Biochemist: A cysteine sits in the site we want to cover on Prp, a ribosomal processing cysteine protease from a Clostridiales bacterium. We start from a 73-residue minibinder.

Target: MIRVFVQYGQDGLIREFAVKGHAGHGEAGRDIVCAAVSAVAQTAVIGLTDVVGICPKMVQKDGLLHCILPDGMSEREQAMAGTVLRTMFAGLKSIKCGYPNLLSIVEREVD

Starting binder: SRFDGFSEKERAVLRAAGAAVARLVLVTVDDPERARERLRELFEKRFGGSLPPELIDAFLDFAIEFLEELSRR

Modelled complex:
């Protein structure tokens, strides 16, 4: 199973996300669900670093991608990063619709 | 086509992921031709070692197809 975690900040923007685990779909080395999730998440992170120009705290290793937005972003950077991460999350939800038992999505709000 | 080895469910996931990647690129690059070049760069250079090669071409094809559909509007 792939686990997706999303943490919202006080402003309602996604501040942190993590993608963890393996879906186990299909034969070894051809997990199309893992590949789909990985492509979407990596594209979002690359958008944050290459286009928005921010430097998130990152862990990326086999079976884990964890991304935490930096403190002190300008209003422009926050708006751009928010749009990127909302677009990513919509894509992950769309993948879950096809394979609901292989993706678990947990969202956490601030008090 | 490159999709002959995939089930209907698998094609649906490839299409959803391709559309998501294309939308992410368009959020960050507003020129359709630059967006196409960015998609190729991602799938050929940034994802190439982390995704099975068989899946890369299928994802890229769906992403480009989706990008072209948006350009007609």
């Amino acid at each position: 199973m792939i686990r997706v975690f999303v943490q919202y900040g006080q402003d309602g923007l996604i501040r942190e996300f993590a993608v963890k685990g393996h879906a186990g779909h299909g034969e070894a080395g051809r997990d199309i669900v893992c590949a789909a999730v990985s492509a979407v998440a990596q594209t979002a992170v690359i958008g944050l670093t290459d286009v928005v120009g921010i430097c998130p705290k990152m862990v990326q290793k086999d079976g884990l991608l964890h991304c935490i937005l930096p403190d002190g972003m300008s209003e422009r950077e926050q708006a751009m990063a928010g749009t990127v991460l909302r677009t990513m999350f919509a894509g992950l939800k769309s993948i879950k619709c096809g394979y609901p038992n292989l993706l678990s999505i947990v969202e956490r709000e601030v008090d | 086509s490159r999709f002959d080895g995939f089930s209907e469910k698998e094609r649906a996931v490839l299409r959803a992921a391709g559309a998501a990647v294309a939308r992410l690129v368009l959020v960050t690059v507003d020129d359709p031709e630059r967006a196409r070049e960015r998609l190729r760069e991602l799938f050929e250079k940034r994802f190439g070692g982390s995704l099975p090669p068989e899946l890369i071409d299928a994802f890229l094809d769906f992403a480009i197809e989706f990008l072209e559909e948006l350009s007609r509007r």

Structural biologist: That is target C34, in a largely helical surface. All structures and binding effects here are a model's educated guesses rather than measurements.

Biochemist: How does R38L, L42M and F47G together rank against the starting binder?

Structural biologist: The starting binder is predicted to bind far more strongly. In its second helix, R38 forms a salt bridge with target D50 and L42 touches target I46, while loop residue F47 covers target A39, Q42 and T43. The variant cannot be placed reliably. Losing both a charge and an aromatic ring could explain that.

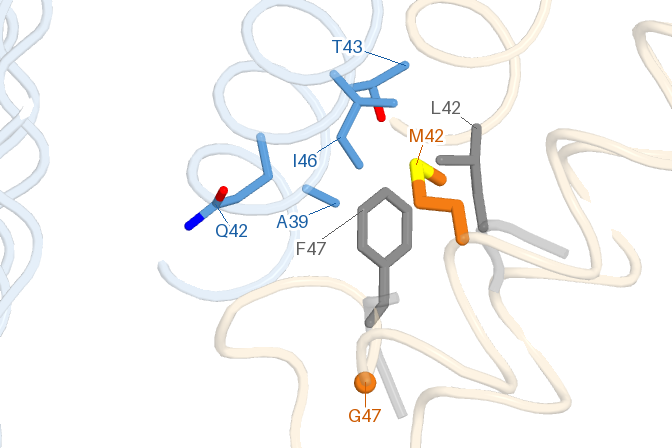
L42M and F47G near target A39, Q42, T43 and I46, with old side chains gray, new ones orange and target residues blue. Only one of the repeated predictions is pictured each time, with dashes for its possible hydrogen bonds; the text follows the consensus of the predictions, so the two can differ.

Biochemist: Does it bind better with T28V, L51Q and L55A?

Structural biologist: No, much worse in the prediction, with no dependable pose. Originally, binder T28, L51 and L55 rest on target V51, A35 and I32, respectively. Making one leucine polar and shortening the other probably sacrifices hydrophobic contact, though the effects are inseparable.

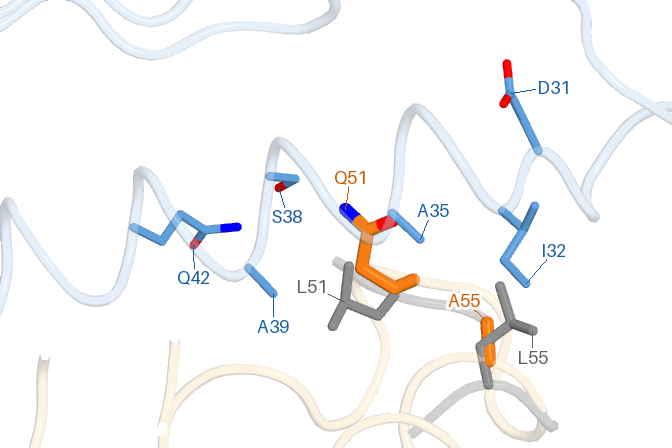
L51Q and L55A laid onto the earlier pose, near target I32 and A35.

Biochemist: Is A20F, in the first helix, predicted to strengthen or weaken binding?

Structural biologist: To weaken it greatly. Binder A20 lies against target V40, and with phenylalanine the model finds no convincing arrangement. Presumably the ring needs more room than there is.

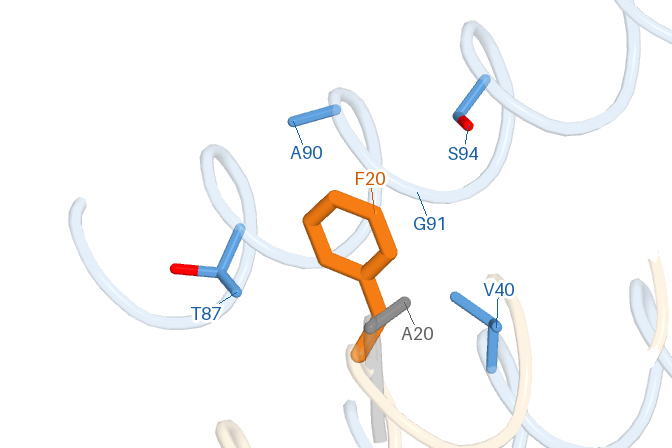
A20F near target V40, T87 and G91.

Biochemist: Does binding get worse or better with R38K?

Structural biologist: Much worse, the model suggests. Arginine in the second helix pairs with target D50, whereas lysine hardly reaches it. The charge is unchanged, so arginine's length and broad hydrogen-bonding tip probably matter.

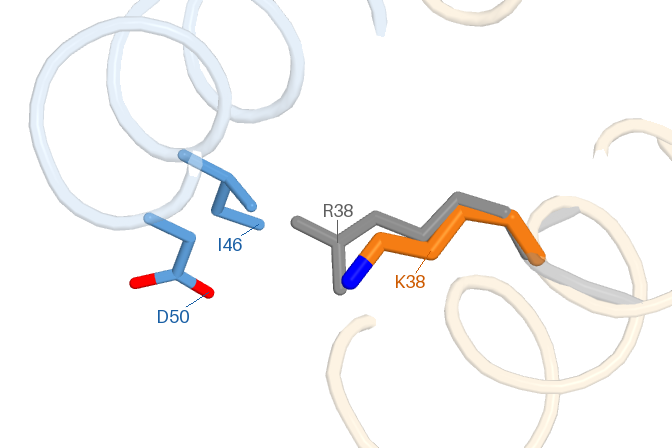
R38K beside target I46 and D50.

Biochemist: What's the effect of F6D with L24W, in brief?

Structural biologist: Strongly negative, as predicted. Binder F6, in the opening loop, touches target I32, and L24 nestles among target V40, T43, A44, V84, T87 and M88. The variant's placement is uncertain. Tryptophan may overfill that pocket, or aspartate may suit I32 poorly.

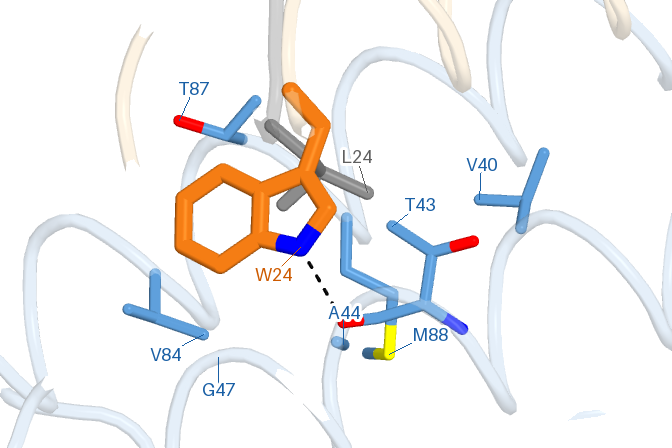
L24W among target V40, T43, A44, V84, T87 and M88.

Biochemist: Which binds more strongly, R46H or the best design so far?

Structural biologist: The unchanged design, by a wide predicted margin. Histidine in the second helix keeps arginine's contact with target I46 but loses the salt bridge to target D50. Being shorter and mostly uncharged, it seems a poor partner for that aspartate.

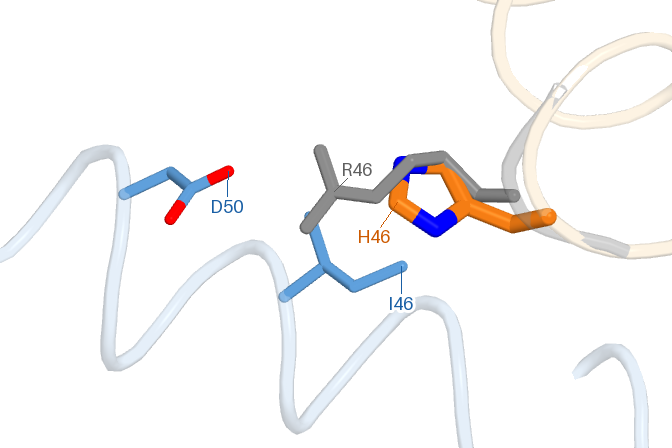
R46H beside target I46 and D50.

Biochemist: Do G5P and V21M improve binding?

Structural biologist: No, it is predicted to be worse. Binder position 5 makes no lasting target contact either way. In the first helix, V21 touches target A39, V40 and T43, but methionine loses T43. That may be the cost, although proline could also alter its loop.

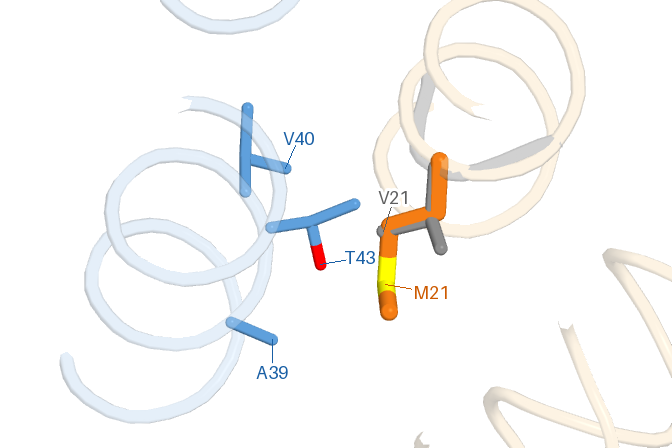
V21M beside target A39, V40 and T43.

Biochemist: Is L24E expected to strengthen or weaken binding?

Structural biologist: To strengthen it, so this becomes the best design so far. Glutamate keeps leucine's contacts with target V40, T43, T87 and M88, gives up V84, and hydrogen-bonds to the backbone of A44. Burying a carboxylate is usually costly, but here the bond may compensate while the side chain's carbons still pack.

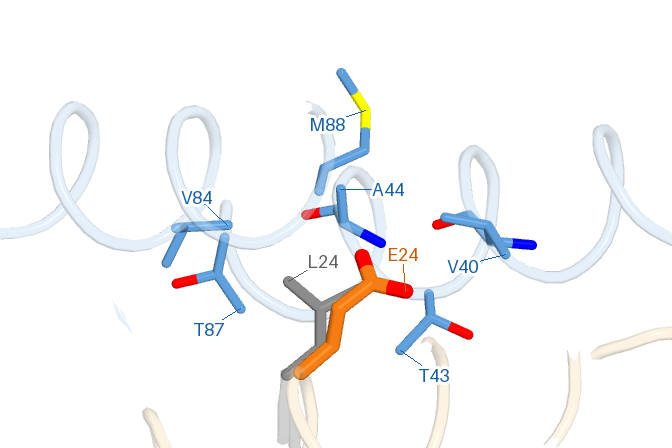
L24E among target V40, T43, A44, V84, T87 and M88.

Biochemist: On that background, is binding worse or better with V27E and F47L?

Structural biologist: Far worse, by the prediction. In the first helix, binder E27 gains a hydrogen bond to target T87 but loses valine's contact with T83. Binder L47 keeps only target Q42, where phenylalanine also covers A39, T43 and I46, and binder S50 loses its bond to Q42. The lost packing plausibly outweighs the new bond.

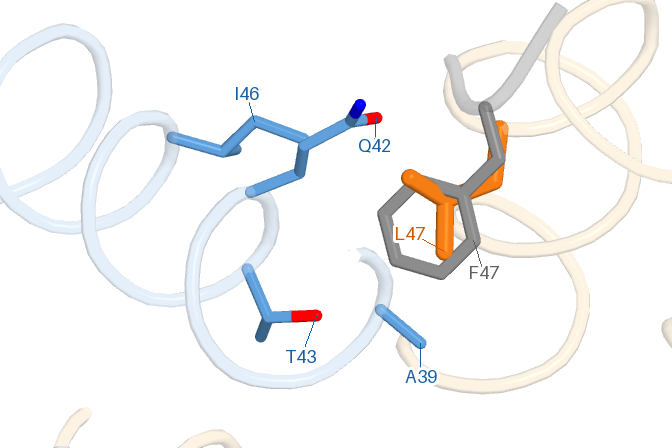
F47L near target A39, Q42, T43 and I46.

Biochemist: Briefly, what do V21E and F59M do?

Structural biologist: The predicted effect is strongly negative, leaving no trustworthy pose. Beforehand, binder V21 sits on target A39, V40 and T43, and F59, in the third helix, on target A35 and A36. A charge on valine's mostly nonpolar patch is my suspect, but it isn't isolated.

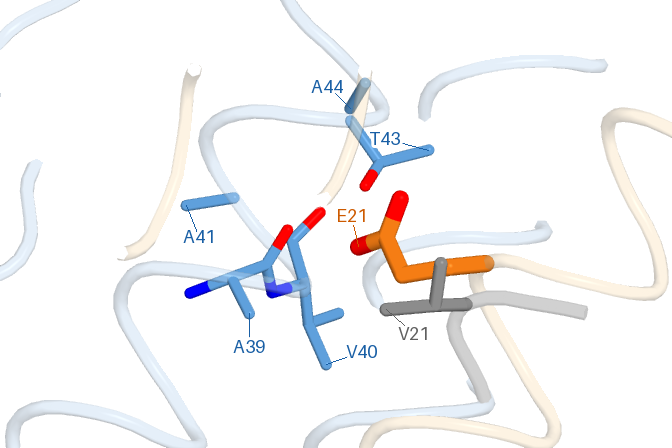
V21E laid onto the earlier pose, near target A39, V40 and T43.

Biochemist: Rank V13T, A16R and L55I together against the best design so far.

Structural biologist: The variant appears stronger in the model, and all three carry forward. In the first helix, T13 keeps valine's contacts with target I32 and Y99, loses V33, and hydrogen-bonds to Y99. Binder R16 reaches the backbone of target S94, where alanine only grazes I95. Binder I55 stays on target I32, and the opening loop gains contact with target R30. The polar additions may help, but none earns individual credit.

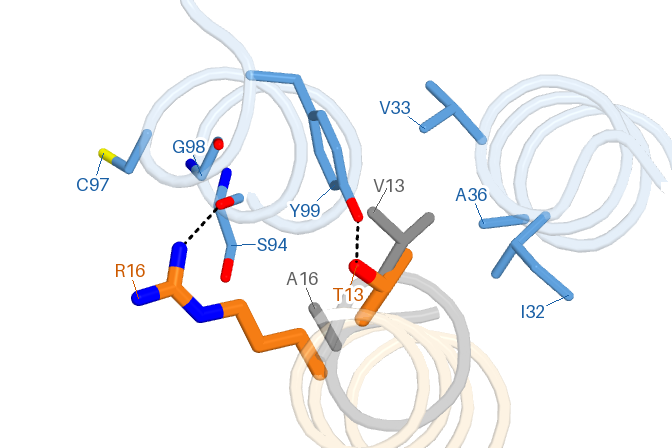
V13T and A16R near target I32, V33, S94 and Y99.

Biochemist: Does the binder do better with E24K?

Structural biologist: No, predicted binding is far worse, and its position becomes unclear. Lysine replaces the glutamate bonded to the backbone of target A44. Since leucine is tolerated and glutamate preferred, this pocket may reject positive charge or extra length.

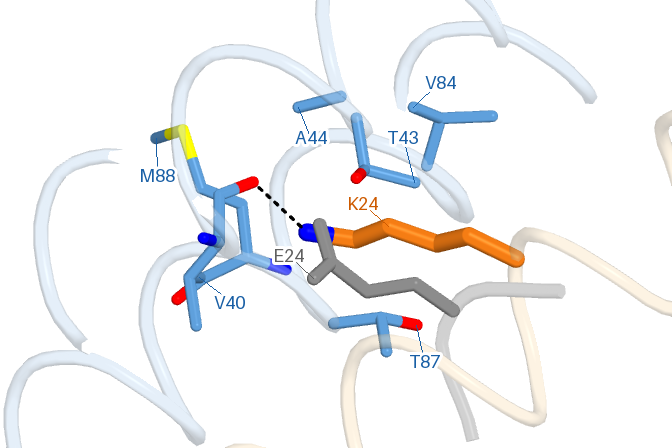
E24K among target V40, T43, A44, T87 and M88.

Biochemist: Should R16A strengthen or weaken binding?

Structural biologist: Neither; predicted binding stays about the same, and we keep arginine. Alanine merely brushes target S94 and loses the backbone hydrogen bond, so that bond apparently contributes little.

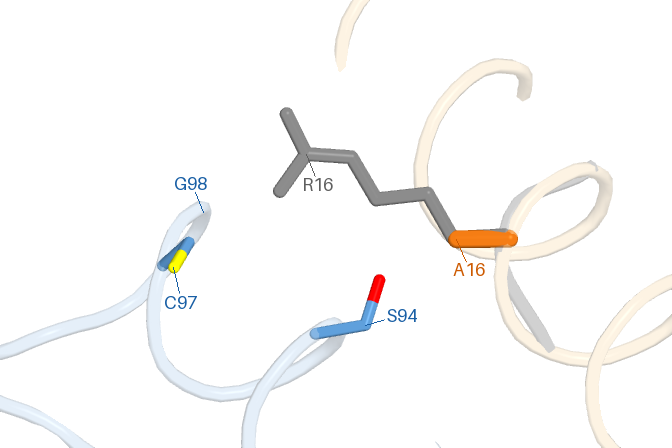
R16A near target S94, C97 and G98.

Biochemist: Worse or better with L51F and F59M?

Structural biologist: Better, the model suggests, and both are kept. In the loop before the third helix, F51 extends leucine's contact with target A35 to C34 and S38. Binder M59 adds target A35 to phenylalanine's A36 and A39. Binder K9 gains a bond to the backbone of target G98, while the contacts with target R30 disappear. A broad ring and a flexible neighbour may fit these small residues better together.

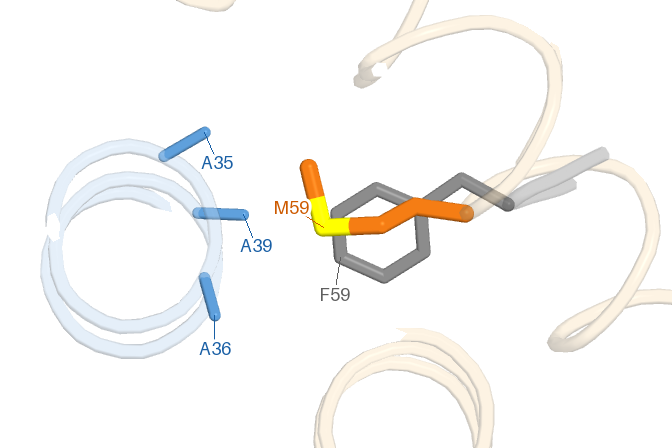
F59M beside target A35, A36 and A39.

Biochemist: What's the effect of V21M alone?

Structural biologist: Negative, in the prediction. Methionine again loses target T43. Binder F47 also loses target T43 and I46, and binder G48 its backbone bond to target Q42. Despite small gains elsewhere, the longer side chain seems to unsettle that loop.

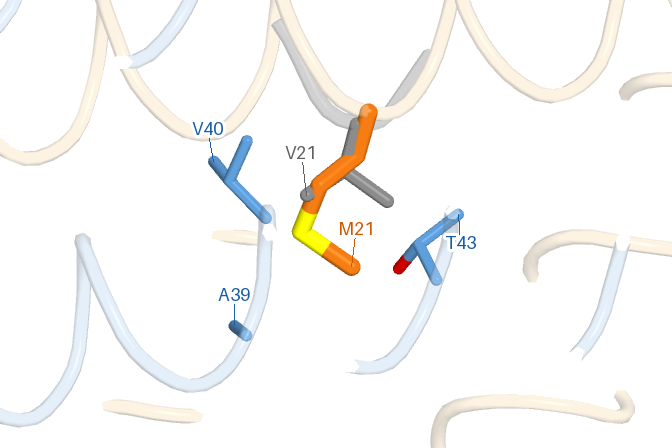
V21M against target A39, V40 and T43.

Biochemist: Which ranks higher, E10D or the best design so far?

Structural biologist: Neither; their predicted binding looks equivalent, so glutamate stays. In the first helix, aspartate keeps the contact with target I32 and adds a hydrogen bond to Y99, while binder K9 loses its bond to target G98. Those changes may cancel.

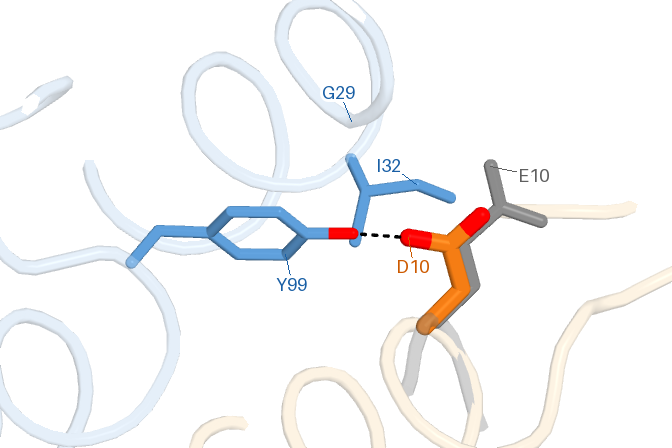
E10D near target G29, I32 and Y99.

Biochemist: Is binding better with K9R and T13V?

Structural biologist: No, it is predicted to be about the same, and neither is kept. Like lysine, binder R9 bonds to the backbone of target G98 and touches Y99. Binder V13 retains threonine's contacts with target I32 and Y99 and adds G98. These similar side chains seem to do similar jobs.

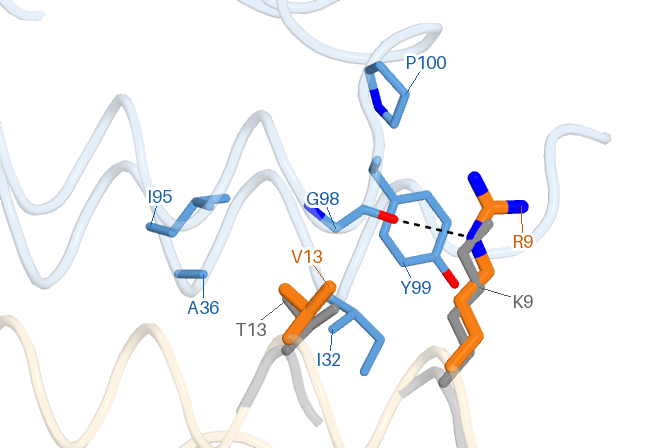
K9R and T13V near target I32, G98 and Y99.

Biochemist: Which design is best overall?

Structural biologist: The one carrying V13T, A16R, L24E, L51F, L55I and F59M. It is predicted to bind far better than the start, with a confidently modelled interface.

Final binder: SRFDGFSEKERATLRRAGAAVAREVLVTVDDPERARERLRELFEKRFGGSFPPEIIDAMLDFAIEFLEELSRR

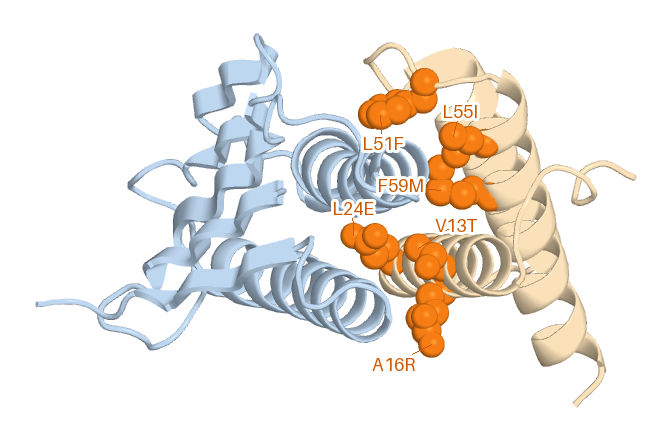
The final complex, with the target pale blue, the binder pale orange and side chains that differ from the start as orange spheres.

Biochemist: What does this target want from a binder?

Structural biologist: The predictions favor arginines at binder positions 38 and 46, both paired with target D50. Along the first helix, they favor a small residue at 20, compact valine at 21, and glutamate at 24, bonded to the backbone of target A44. Hydrophobic cover also seems important, though the evidence comes from combined mutations: phenylalanine at 47 over target A39, Q42, T43 and I46, phenylalanine at 51 by target C34, isoleucine at 55 on target I32, and methionine at 59 over target A35, A36 and A39.

Binder positions 9, 10, 13 and 16 accept the swaps seen here with little predicted change. The model disfavors lysine at 38, histidine at 46, bulk at 20, methionine at 21 and lysine at 24. Less certainly, it argues against shrinking 47, charging 21 or putting tryptophan at 24.